User: There is an arginine in the middle of this target site that several binder residues crowd around, and I want to understand what it and its neighbours ask of a binder. The target is a bacterial fimbrial protein, possibly just one domain of it, and the binder is a small designed protein.
Target sequence: MKKYIIPFVATTLIFSVTTFAKDVDQGTLTVGGEVVDTTCYFVNGDSTTDIVVEDVVTSAMNQLINNESYTLKTGSTAHDLEIQCDGNTAPNIEVLASEFDANNFTLNKGTAENVGFAFFLGDGNMKRILPGVKTPLKDNGSGQYFLNINAQYERTSTDPVTKGSVESTVTIKISAD
Starting binder sequence: SDDDDVEITIGDPDELKDRNGKAYIDYYVEKKIGDEVEPRSRLIPKDQATEENVKAWYERLAQ

A model of the two together, with the target as the first chain:
């Protein structure tokens, strides 16, 4: 990763947000793994996990522009799912596109509008996962492979994010290649 | 402290293709205000990822 520092300071007029959290989004994401290649399996039999993303006030979400994620409220899988494929080959994951709209935003089954989830591999590299795209997992340095997903709120429209819940279900296809 | 110092660390952007073959650039920034670090990311269609548009986003974050 290349990093450099932008050397300018910008001044902005910002109204302080009232600290009463009456307009709070609640994020809940269910992750289901589906093995579609008979050469792979979940080691412990666990094929589902959850991500819970802490509530955020809508005024904070509305400071974002569309397609910008809000990383102060993030979540990781409640437990990692261990996957083994024949020959100890790296599994591939693919988030199934049926839970996403045409712009690659999650479909929200909750009551909040103009908000969804962005997904990243939980290996610390912040590598975004797009639906319908195969991504190989990296081992943990000891030949074990774990599914770990980070989720963040993402503003999905120039229209305002509204109060309510954010709920999604995603299915992750597991295959060997 | 919150002394209005904002430090932006720009991560290496990733080029991605979606399921339809459409190309995007995923930009990543760490915004530091005092001791707080706020990662931000933004997924932009590649044909809209002009130098002007990306610089405007970075400048907005540096506020």
């Amino acid at each position: 990763m290349k990093k450099y520092i932008i050397p300018f300071v910008a001044t902005t007029l910002i109204f302080s947000v009232t600290t009463f959290a009456k307009d709070v989004d609640q994020g809940t994401l269910t992750v289901g793994g589906e093995v579609v290649d008979t050469t792979c399996y979940f080691v412990n039999g666990d094929s589902t996990t959850d991500i819970v993303v802490e509530d955020v006030v809508t005024s904070a979400m509305n400071q974002l522009i569309n397609n910008e994620s809000y990383t102060l409220k993030t979540g990781s899988t409640a437990h990692d799912l261990e996957i083994q494929c024949d020959g100890n080959t790296a599994p591939n994951i693919e988030v199934l596109a049926s839970e996403f709209d045409a712009n690659n935003f999650t479909l929200n089954k909750g009551t909040a509008e103009n908000v969804g989830f962005a997904f990243f591999l939980g290996d610390g590299n912040m590598k975004r996962i797009l639906p319908g795209v195969k991504t190989p997992l990296k081992d943990n340095g000891s030949g074990q492979y774990f599914l770990n997903i980070n989720a963040q709120y993402e503003r999905t429209s120039t229209d305002p994010v509204t109060k309510g819940s954010v709920e999604s279900t995603v299915t992750i296809k597991i295959s060997a290649d | 402290s919150d002394d209005d110092d904002v430090e932006i660390t720009i991560g290496d952007p990733d080029e991605l293709k979606d399921r339809n073959g459409k190309a995007y650039i995923d930009y990543y920034v760490e915004k530091k205000i005092g001791d707080e670090v706020e990662p931000r990311s933004r997924l932009i269609p590649k044909d809209q990822a002009t130098e002007e548009n990306v610089k405007a986003w970075y400048e907005r974050l540096a506020q």
What does the starting interface look like?

Advisor: The arginine is the target's R128. In the starting model, the binder's L16 and L43 pack on it, D26 forms a salt bridge with it, and S41 hydrogen-bonds to it. Beside it runs an exposed target strand, N67 to T71. The binder's strand from E38 to L43 lies along that strand, with backbone hydrogen bonds from S41 to S69 and from L43 to N67. The target's E68 is held by the binder's R40 and R60, while its N104 receives D18, R19 and Y24. All of this is computed: the structures are models, each effect comes from comparing how favorable the predicted interfaces look, and nothing has been measured, so real binding is unknown.

User: Start with a double mutant, I to V at position 8 and Y to M at position 58. Neither residue has a steady target contact in the template. Does the pair make this a weaker binder of the target?

Advisor: No, predicted binding is essentially unchanged, and the template stays as it was. V8 and M58 make no steady contact either. The likely reason is that neither position takes a direct part in the interface.

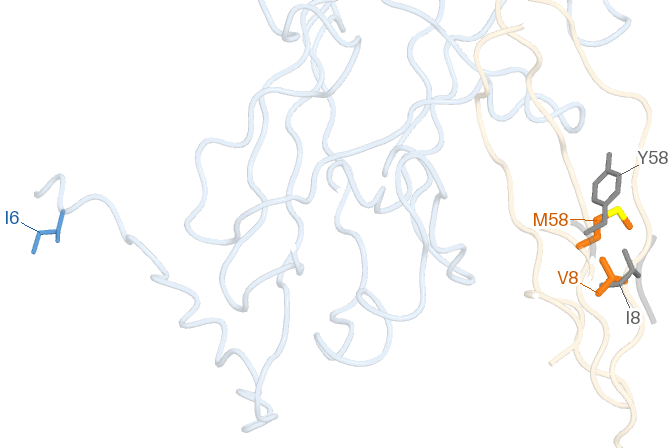
With old side chains in gray, new ones in orange and the target in blue, this close-up shows I to V at position 8 and Y to M at position 58, near the target's I6. Each close-up shows one of several predicted models, with close polar atoms joined by dashes; the text goes by what most predictions agree on, which may be fewer bonds.

User: Next, L to I at position 16 with E to L at position 59. L16 packs on the target's R128 and L130; E59 touches nothing steadily. What happens to affinity for the target?

Advisor: Predicted affinity holds steady, so the template is kept. I16 packs on the same two residues, and L59 still has no steady contact. Leucine and isoleucine are alike in size and both hydrophobic, which probably explains why the swap at 16 is tolerated.

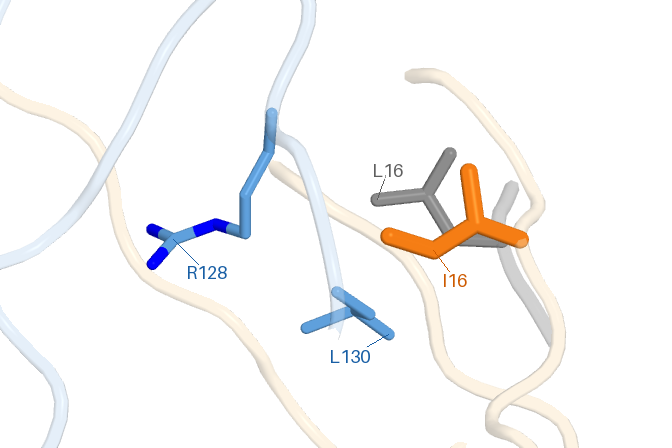
L to I at position 16, beside the target's R128 and L130.

User: Now a single mutation, N to F at position 20. This loop residue has no steady contact in the template. For my report I need a short answer: what is the expected effect on binding?

Advisor: Expected to enhance binding, by a plain margin, so F20 joins the template. The new contact is modest: F20 only grazes the target's A102, and elsewhere the binder's E38 stops packing on L72. A larger hydrophobic side chain near an alanine may help, but the contacts don't fully account for the gain.

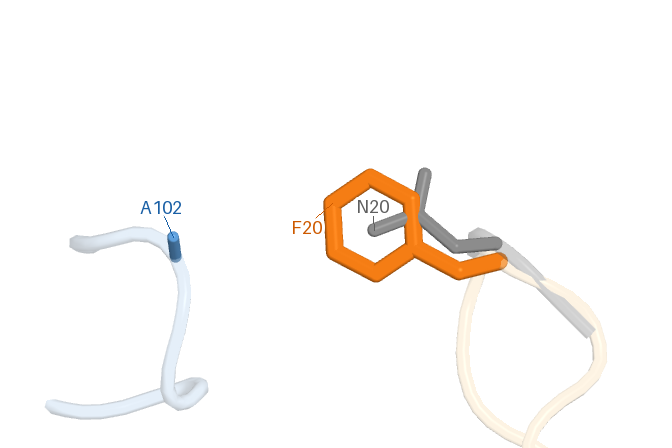
N to F at position 20, near the target's A102.

User: With F20 in place, take S to Y at position 41. S41 pairs its backbone with the target's S69, packs on F120 and hydrogen-bonds to R128. In what direction, if any, would this move binding?

Advisor: Downward, and by a lot, according to the prediction. The mutant is dropped. The model no longer places it reliably on the target, so there are no new contacts to read. Tyrosine is much bulkier than serine, and there is probably too little room for it here.

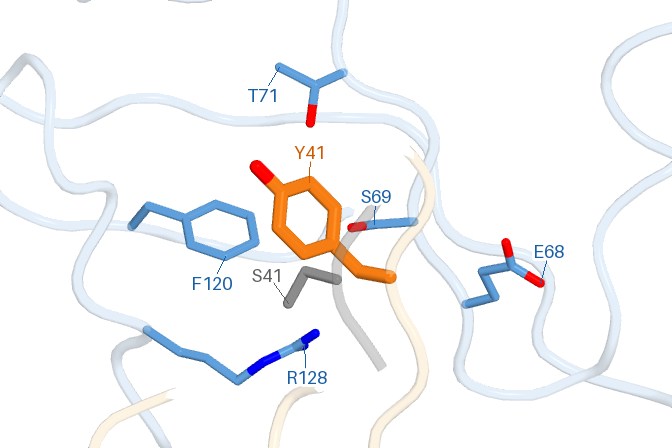
S to Y at position 41, laid onto the earlier pose, with the target's E68, S69, T71, F120 and R128.

User: Back to position 16, this time L to E, together with L to N at position 61. L16 still packs on R128 and L130, and L61 lightly touches the target's E68. Does this make a weaker binder?

Advisor: Yes, a weaker one is predicted, by a plain margin, and the template stands. E16 forms a salt bridge with the target's K127 but gives up the packing on R128 and L130. N61 touches E68 as lightly as before, and the backbone hydrogen bond from the binder's L43 to N67 is lost. A charged side chain is probably a poor substitute for a hydrophobic one beside L130, though the two mutations were not separated.

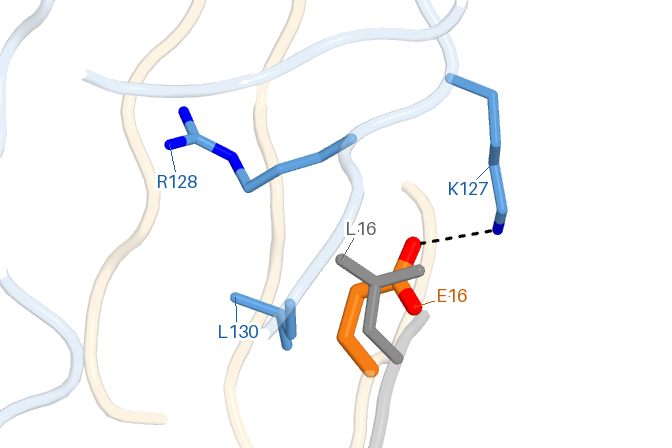
L to E at position 16, with the target's K127, R128 and L130.

User: What happens to affinity when E to D at position 38 and R to P at position 60 are introduced together? E38 has no steady contact in the current template. R60 forms a salt bridge with E68, packs on I65 and hydrogen-bonds to the backbone of Q63.

Advisor: Predicted affinity falls sharply, and neither mutation is kept. The mutant has no dependable placement on the target, so its contacts can't be described. Proline fits poorly inside helices, and position 60 is in one, so that is a plausible cause. The pair alone cannot prove it.

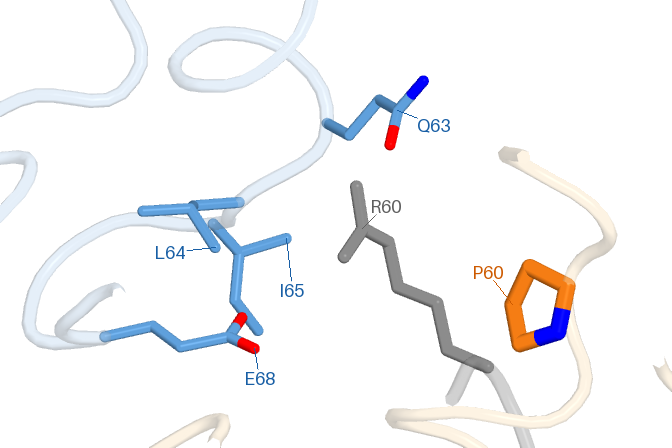
R to P at position 60, laid onto the earlier pose, with the target's Q63, L64, I65 and E68.

User: Then S to V at position 41 with R to L at position 42. S41 has the contacts you described. R42 packs on I65, N67 and E68 and hydrogen-bonds to the backbone of N66. What is the expected effect?

Advisor: Expected to diminish binding greatly, so the template is unchanged. Again the modelled complex is too uncertain to yield contacts. Valine, like tyrosine, is larger than serine, which would fit a tight spot at 41, but this pair cannot show how much R42L contributes.

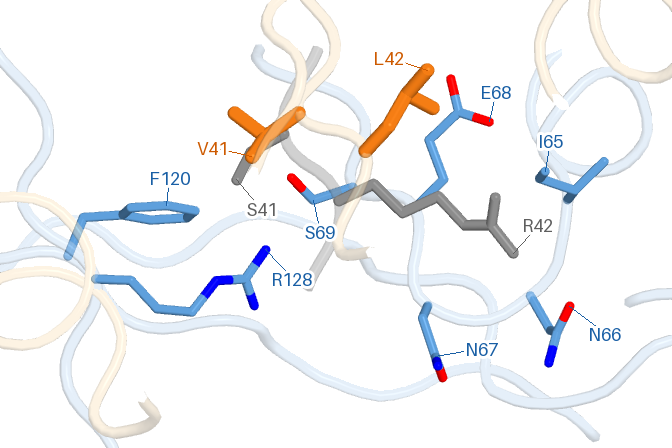
S to V at position 41 and R to L at position 42, laid onto the earlier pose, with the target's I65, N66, N67, E68, S69, F120 and R128.

User: Consider R to L at position 19 and W in place of L at position 43. R19 packs on A97, P131 and G132, and hydrogen-bonds to N104 and to the backbone of D101. L43 packs on R128 and L130, and its backbone bonds to N67. Which way would binding move?

Advisor: Far downward in the prediction, and the template is retained. No trustworthy arrangement of the mutant emerges. Leucine cannot make the side-chain hydrogen bonds that arginine makes at 19, which may matter, but the larger tryptophan at 43 could be equally to blame.

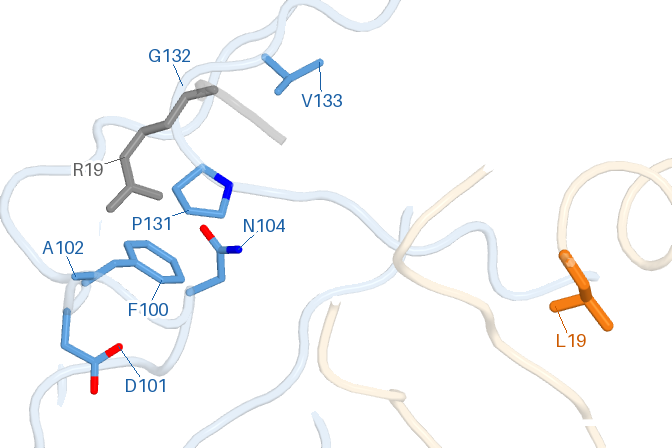
R to L at position 19, laid onto the earlier pose, with the target's F100, D101, A102, N104, P131, G132 and V133.

User: Does a gentler mutation, R to K at position 42, make the binder weaker? The arginine there packs on I65, N67 and E68 and bonds to the backbone of N66.

Advisor: No, predicted binding is about the same, and the template keeps its arginine. K42 still packs on I65 and E68 and still bonds to the backbone of N66. It loses N67, and the backbone bond from L43 to N67 goes too. Lysine is also long and positively charged, which probably preserves enough.

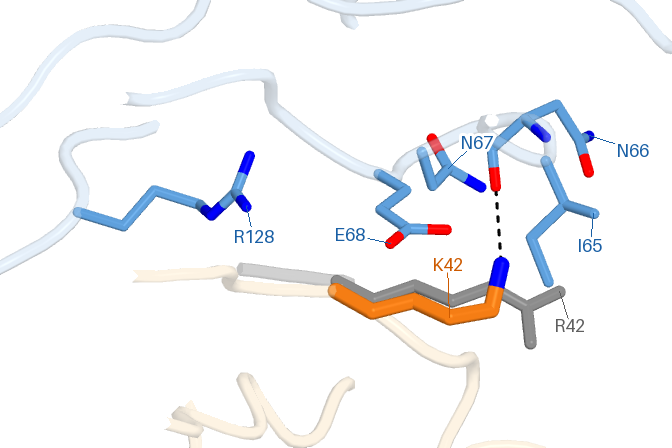
R to K at position 42, with the target's I65, N66, N67, E68 and R128.

User: What happens to affinity with R to G at position 60, on its own? That arginine has the salt bridge with E68, the packing on I65 and the bond to the backbone of Q63.

Advisor: Predicted affinity holds steady, and the template is not altered. G60 has no steady contact, the binder shifts on the target, and the backbone bonds from S41 to S69 and from L43 to N67 disappear. The contacts don't explain why so much loss costs so little. It does suggest that losing this arginine's contacts is not enough to cause the collapse seen with proline and D38.

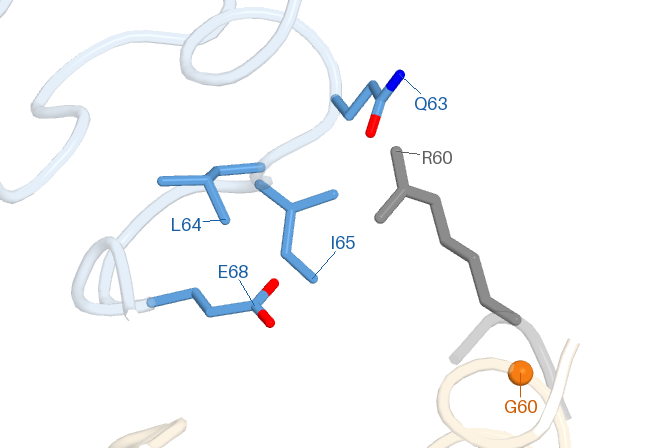
R to G at position 60, with the target's Q63, L64, I65 and E68.

User: Now R to Y at position 19 with Y to N at position 24. R19 has the same contacts as before, and Y24 hydrogen-bonds to N104. A short answer, please: what is the expected effect?

Advisor: Expected to diminish binding, by a large margin; the template stays. The model finds no reliable placement for this mutant. Tyrosine, like leucine, lacks arginine's positive charge, so position 19 may need it. Since Y24 changed too, that remains a suspicion.

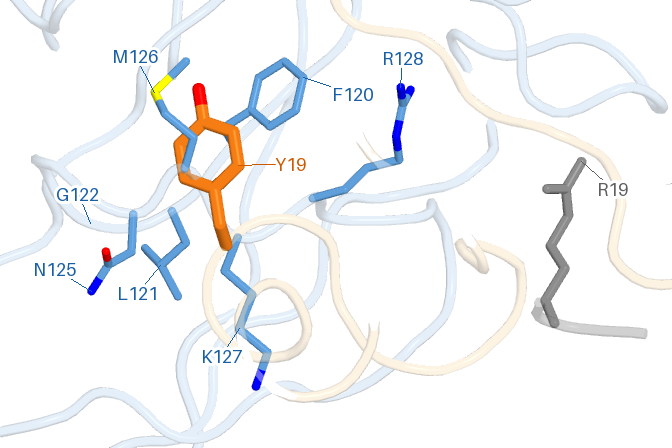
R to Y at position 19, laid onto the earlier pose, with the target's F120, L121, G122, N125, M126, K127 and R128.

User: In what direction would W to Y at position 57 move binding? The tryptophan packs on I65 and E68 and hydrogen-bonds to E68.

Advisor: No direction; the prediction stays put, and so does the template. Y57 keeps the packing and the hydrogen bond, and the backbone of S41 gains a bond to R128. Both side chains are aromatic and can hydrogen-bond, which likely makes them interchangeable here.

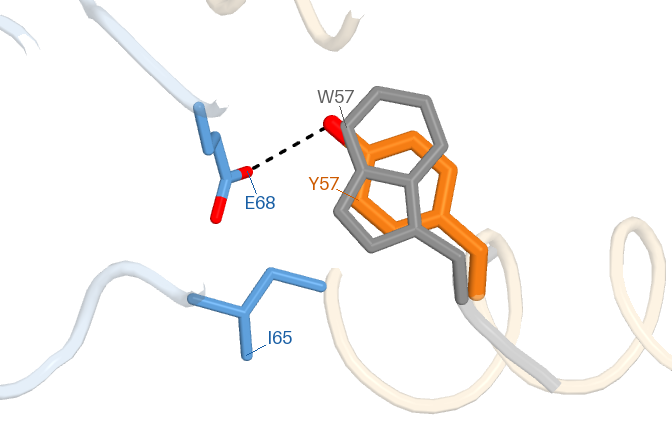
W to Y at position 57, with the target's I65 and E68.

User: Does replacing two arginines, R to F at position 40 and R to L at position 42, weaken the binder? R40 packs on L64 and has a salt bridge with E68. R42 packs on I65, N67 and E68 and bonds to the backbone of N66.

Advisor: No, a much stronger binder is predicted, and both mutations enter the template. F40 packs on L64 and Y70, while L42 keeps I65 and E68. The pose shifts: the backbone of P39 now bonds to Q152 instead of T71, and S41 bonds to Q152 while losing its backbone bond to S69 and its bond to R128. Hydrophobic side chains probably suit L64, I65 and Y70 better than charged ones, but the gain belongs to the pair.

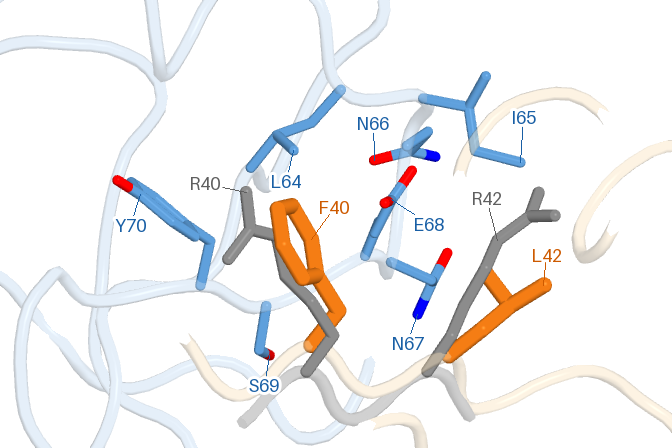
R to F at position 40 and R to L at position 42, with the old binder laid onto the new pose and the target's L64, I65, N66, N67, E68, S69 and Y70.

User: On that new template, what happens to affinity with D to N at position 26 and P to F at position 39? D26 packs on R128 and forms a salt bridge with it. P39 packs on T71, and its backbone bonds to Q152.

Advisor: Predicted affinity rises, by a plain margin, and both mutations are carried forward. N26 still packs on R128 and swaps the salt bridge for a hydrogen bond. F39 pairs its backbone with T71 and packs on T71, L72 and K73, while S41 loses its bond to Q152. The larger phenylalanine likely offers more surface for packing, though the share due to each mutation is unknown.

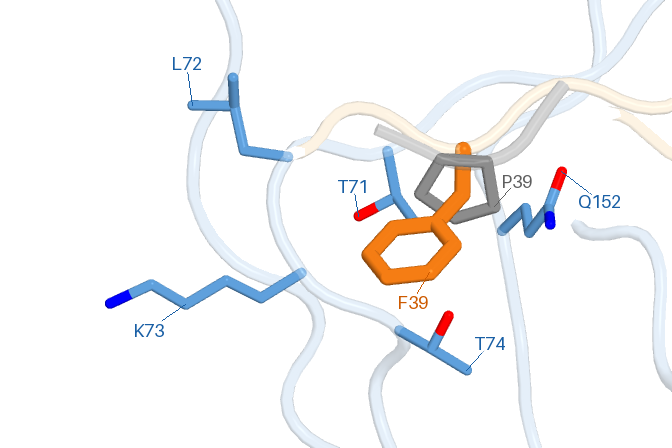
P to F at position 39, with the target's T71, L72, K73, T74 and Q152.

User: Next, D to Q at position 14 and K to R at position 22. D14 packs on K127 and hydrogen-bonds to the backbone of R128; K22 has no steady contact. What is the expected effect?

Advisor: Expected to have no real effect, so the template remains. Q14 keeps both contacts and adds packing on R128. R22 bonds to the backbone of A102, F20 now packs on A102, and F39 reaches T74. The contacts don't explain why these additions bring no predicted gain.

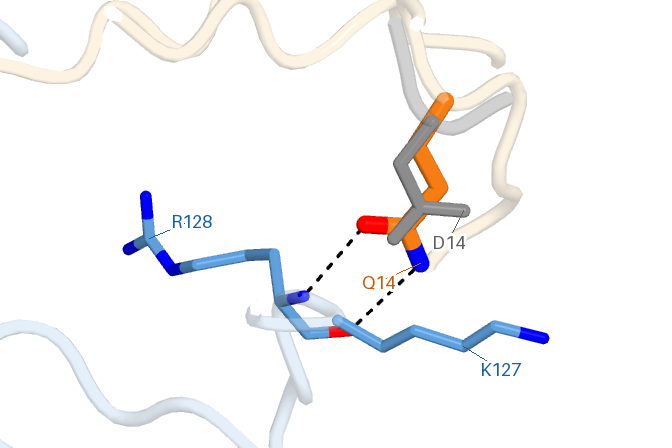
D to Q at position 14, with the target's K127 and R128.

User: And D to Q at position 14 with K to E at position 17 instead? D14 is as before, and K17 only brushes L130 and V133. Would binding move?

Advisor: It is predicted to stay where it is, and the template is kept. Q14 again packs on K127 and R128 and bonds to the backbone of R128; E17 brushes the same two residues as K17. Glutamine is close to aspartate in polarity, which may be why 14 accepts it, and 17 has little contact to lose.

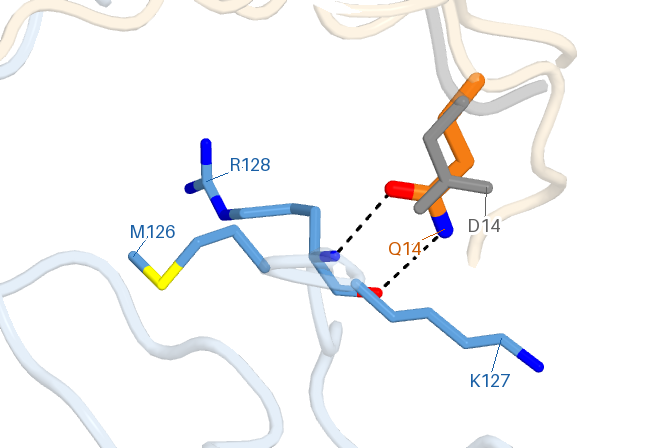
D to Q at position 14, with the target's M126, K127 and R128.

User: Does G to Q at position 11, with K to R at position 22, give a weaker binder? Neither original residue has a steady target contact.

Advisor: No, predicted binding is unchanged, and neither mutation is adopted. Q11 packs on N125 and M126 and bonds to the backbone of M126, and R22 again bonds to the backbone of A102. F20 packs on A102, and the binder's Y28 gains F120 and Q152. The contacts don't show why this adds nothing.

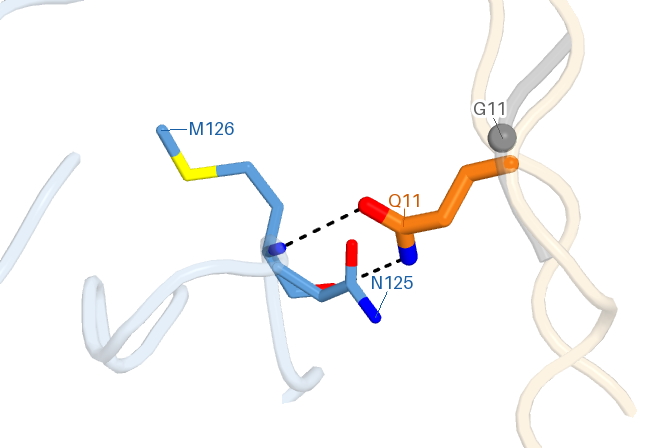
G to Q at position 11, with the target's N125 and M126.

User: So which design is the overall best?

Advisor: It is the template carrying F20, N26, F39, F40 and L42, predicted to bind far better than the start, with a confidently modelled interface.
Final binder sequence: SDDDDVEITIGDPDELKDRFGKAYINYYVEKKIGDEVEFFSLLIPKDQATEENVKAWYERLAQ

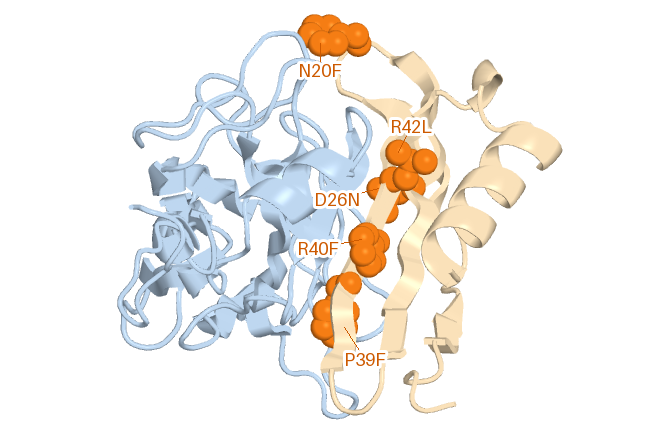
The whole final complex, target in pale blue and binder in pale orange, with the side chains that differ from the start as orange spheres.

User: What, then, does this target want from a binder?

Advisor: The predictions favor a binder strand, positions 38 to 43, laid along the target's N67 to T71. Within it, 39 and 40 favor phenylalanine, against T71 to K73 and against L64 and Y70. Position 42 accepts arginine or lysine, and leucine when F40 is beside it. These gains came in pairs, so no single mutation can claim them. Position 41 favors small serine: tyrosine alone fares far worse, and valine does too, though alongside L42.

Around R128, keep a hydrophobic residue at 16, since isoleucine holds level and glutamate does not, albeit with partner mutations. Position 26 can meet R128 with a polar asparagine, and 14 takes aspartate or glutamine equally. At 19, arginine is the cautious choice near N104 and D101; both replacements fall far, each with a partner. Phenylalanine at 20 is the one gain seen from a single mutation.

On the helix, 57 wants an aromatic residue against E68. Arginine at 60 contacts E68 but seems dispensable, as glycine holds level; proline there is best avoided, even though its failure came with D38. Finally, extra contacts at the edge, from 11 or 22, are not predicted to help by themselves.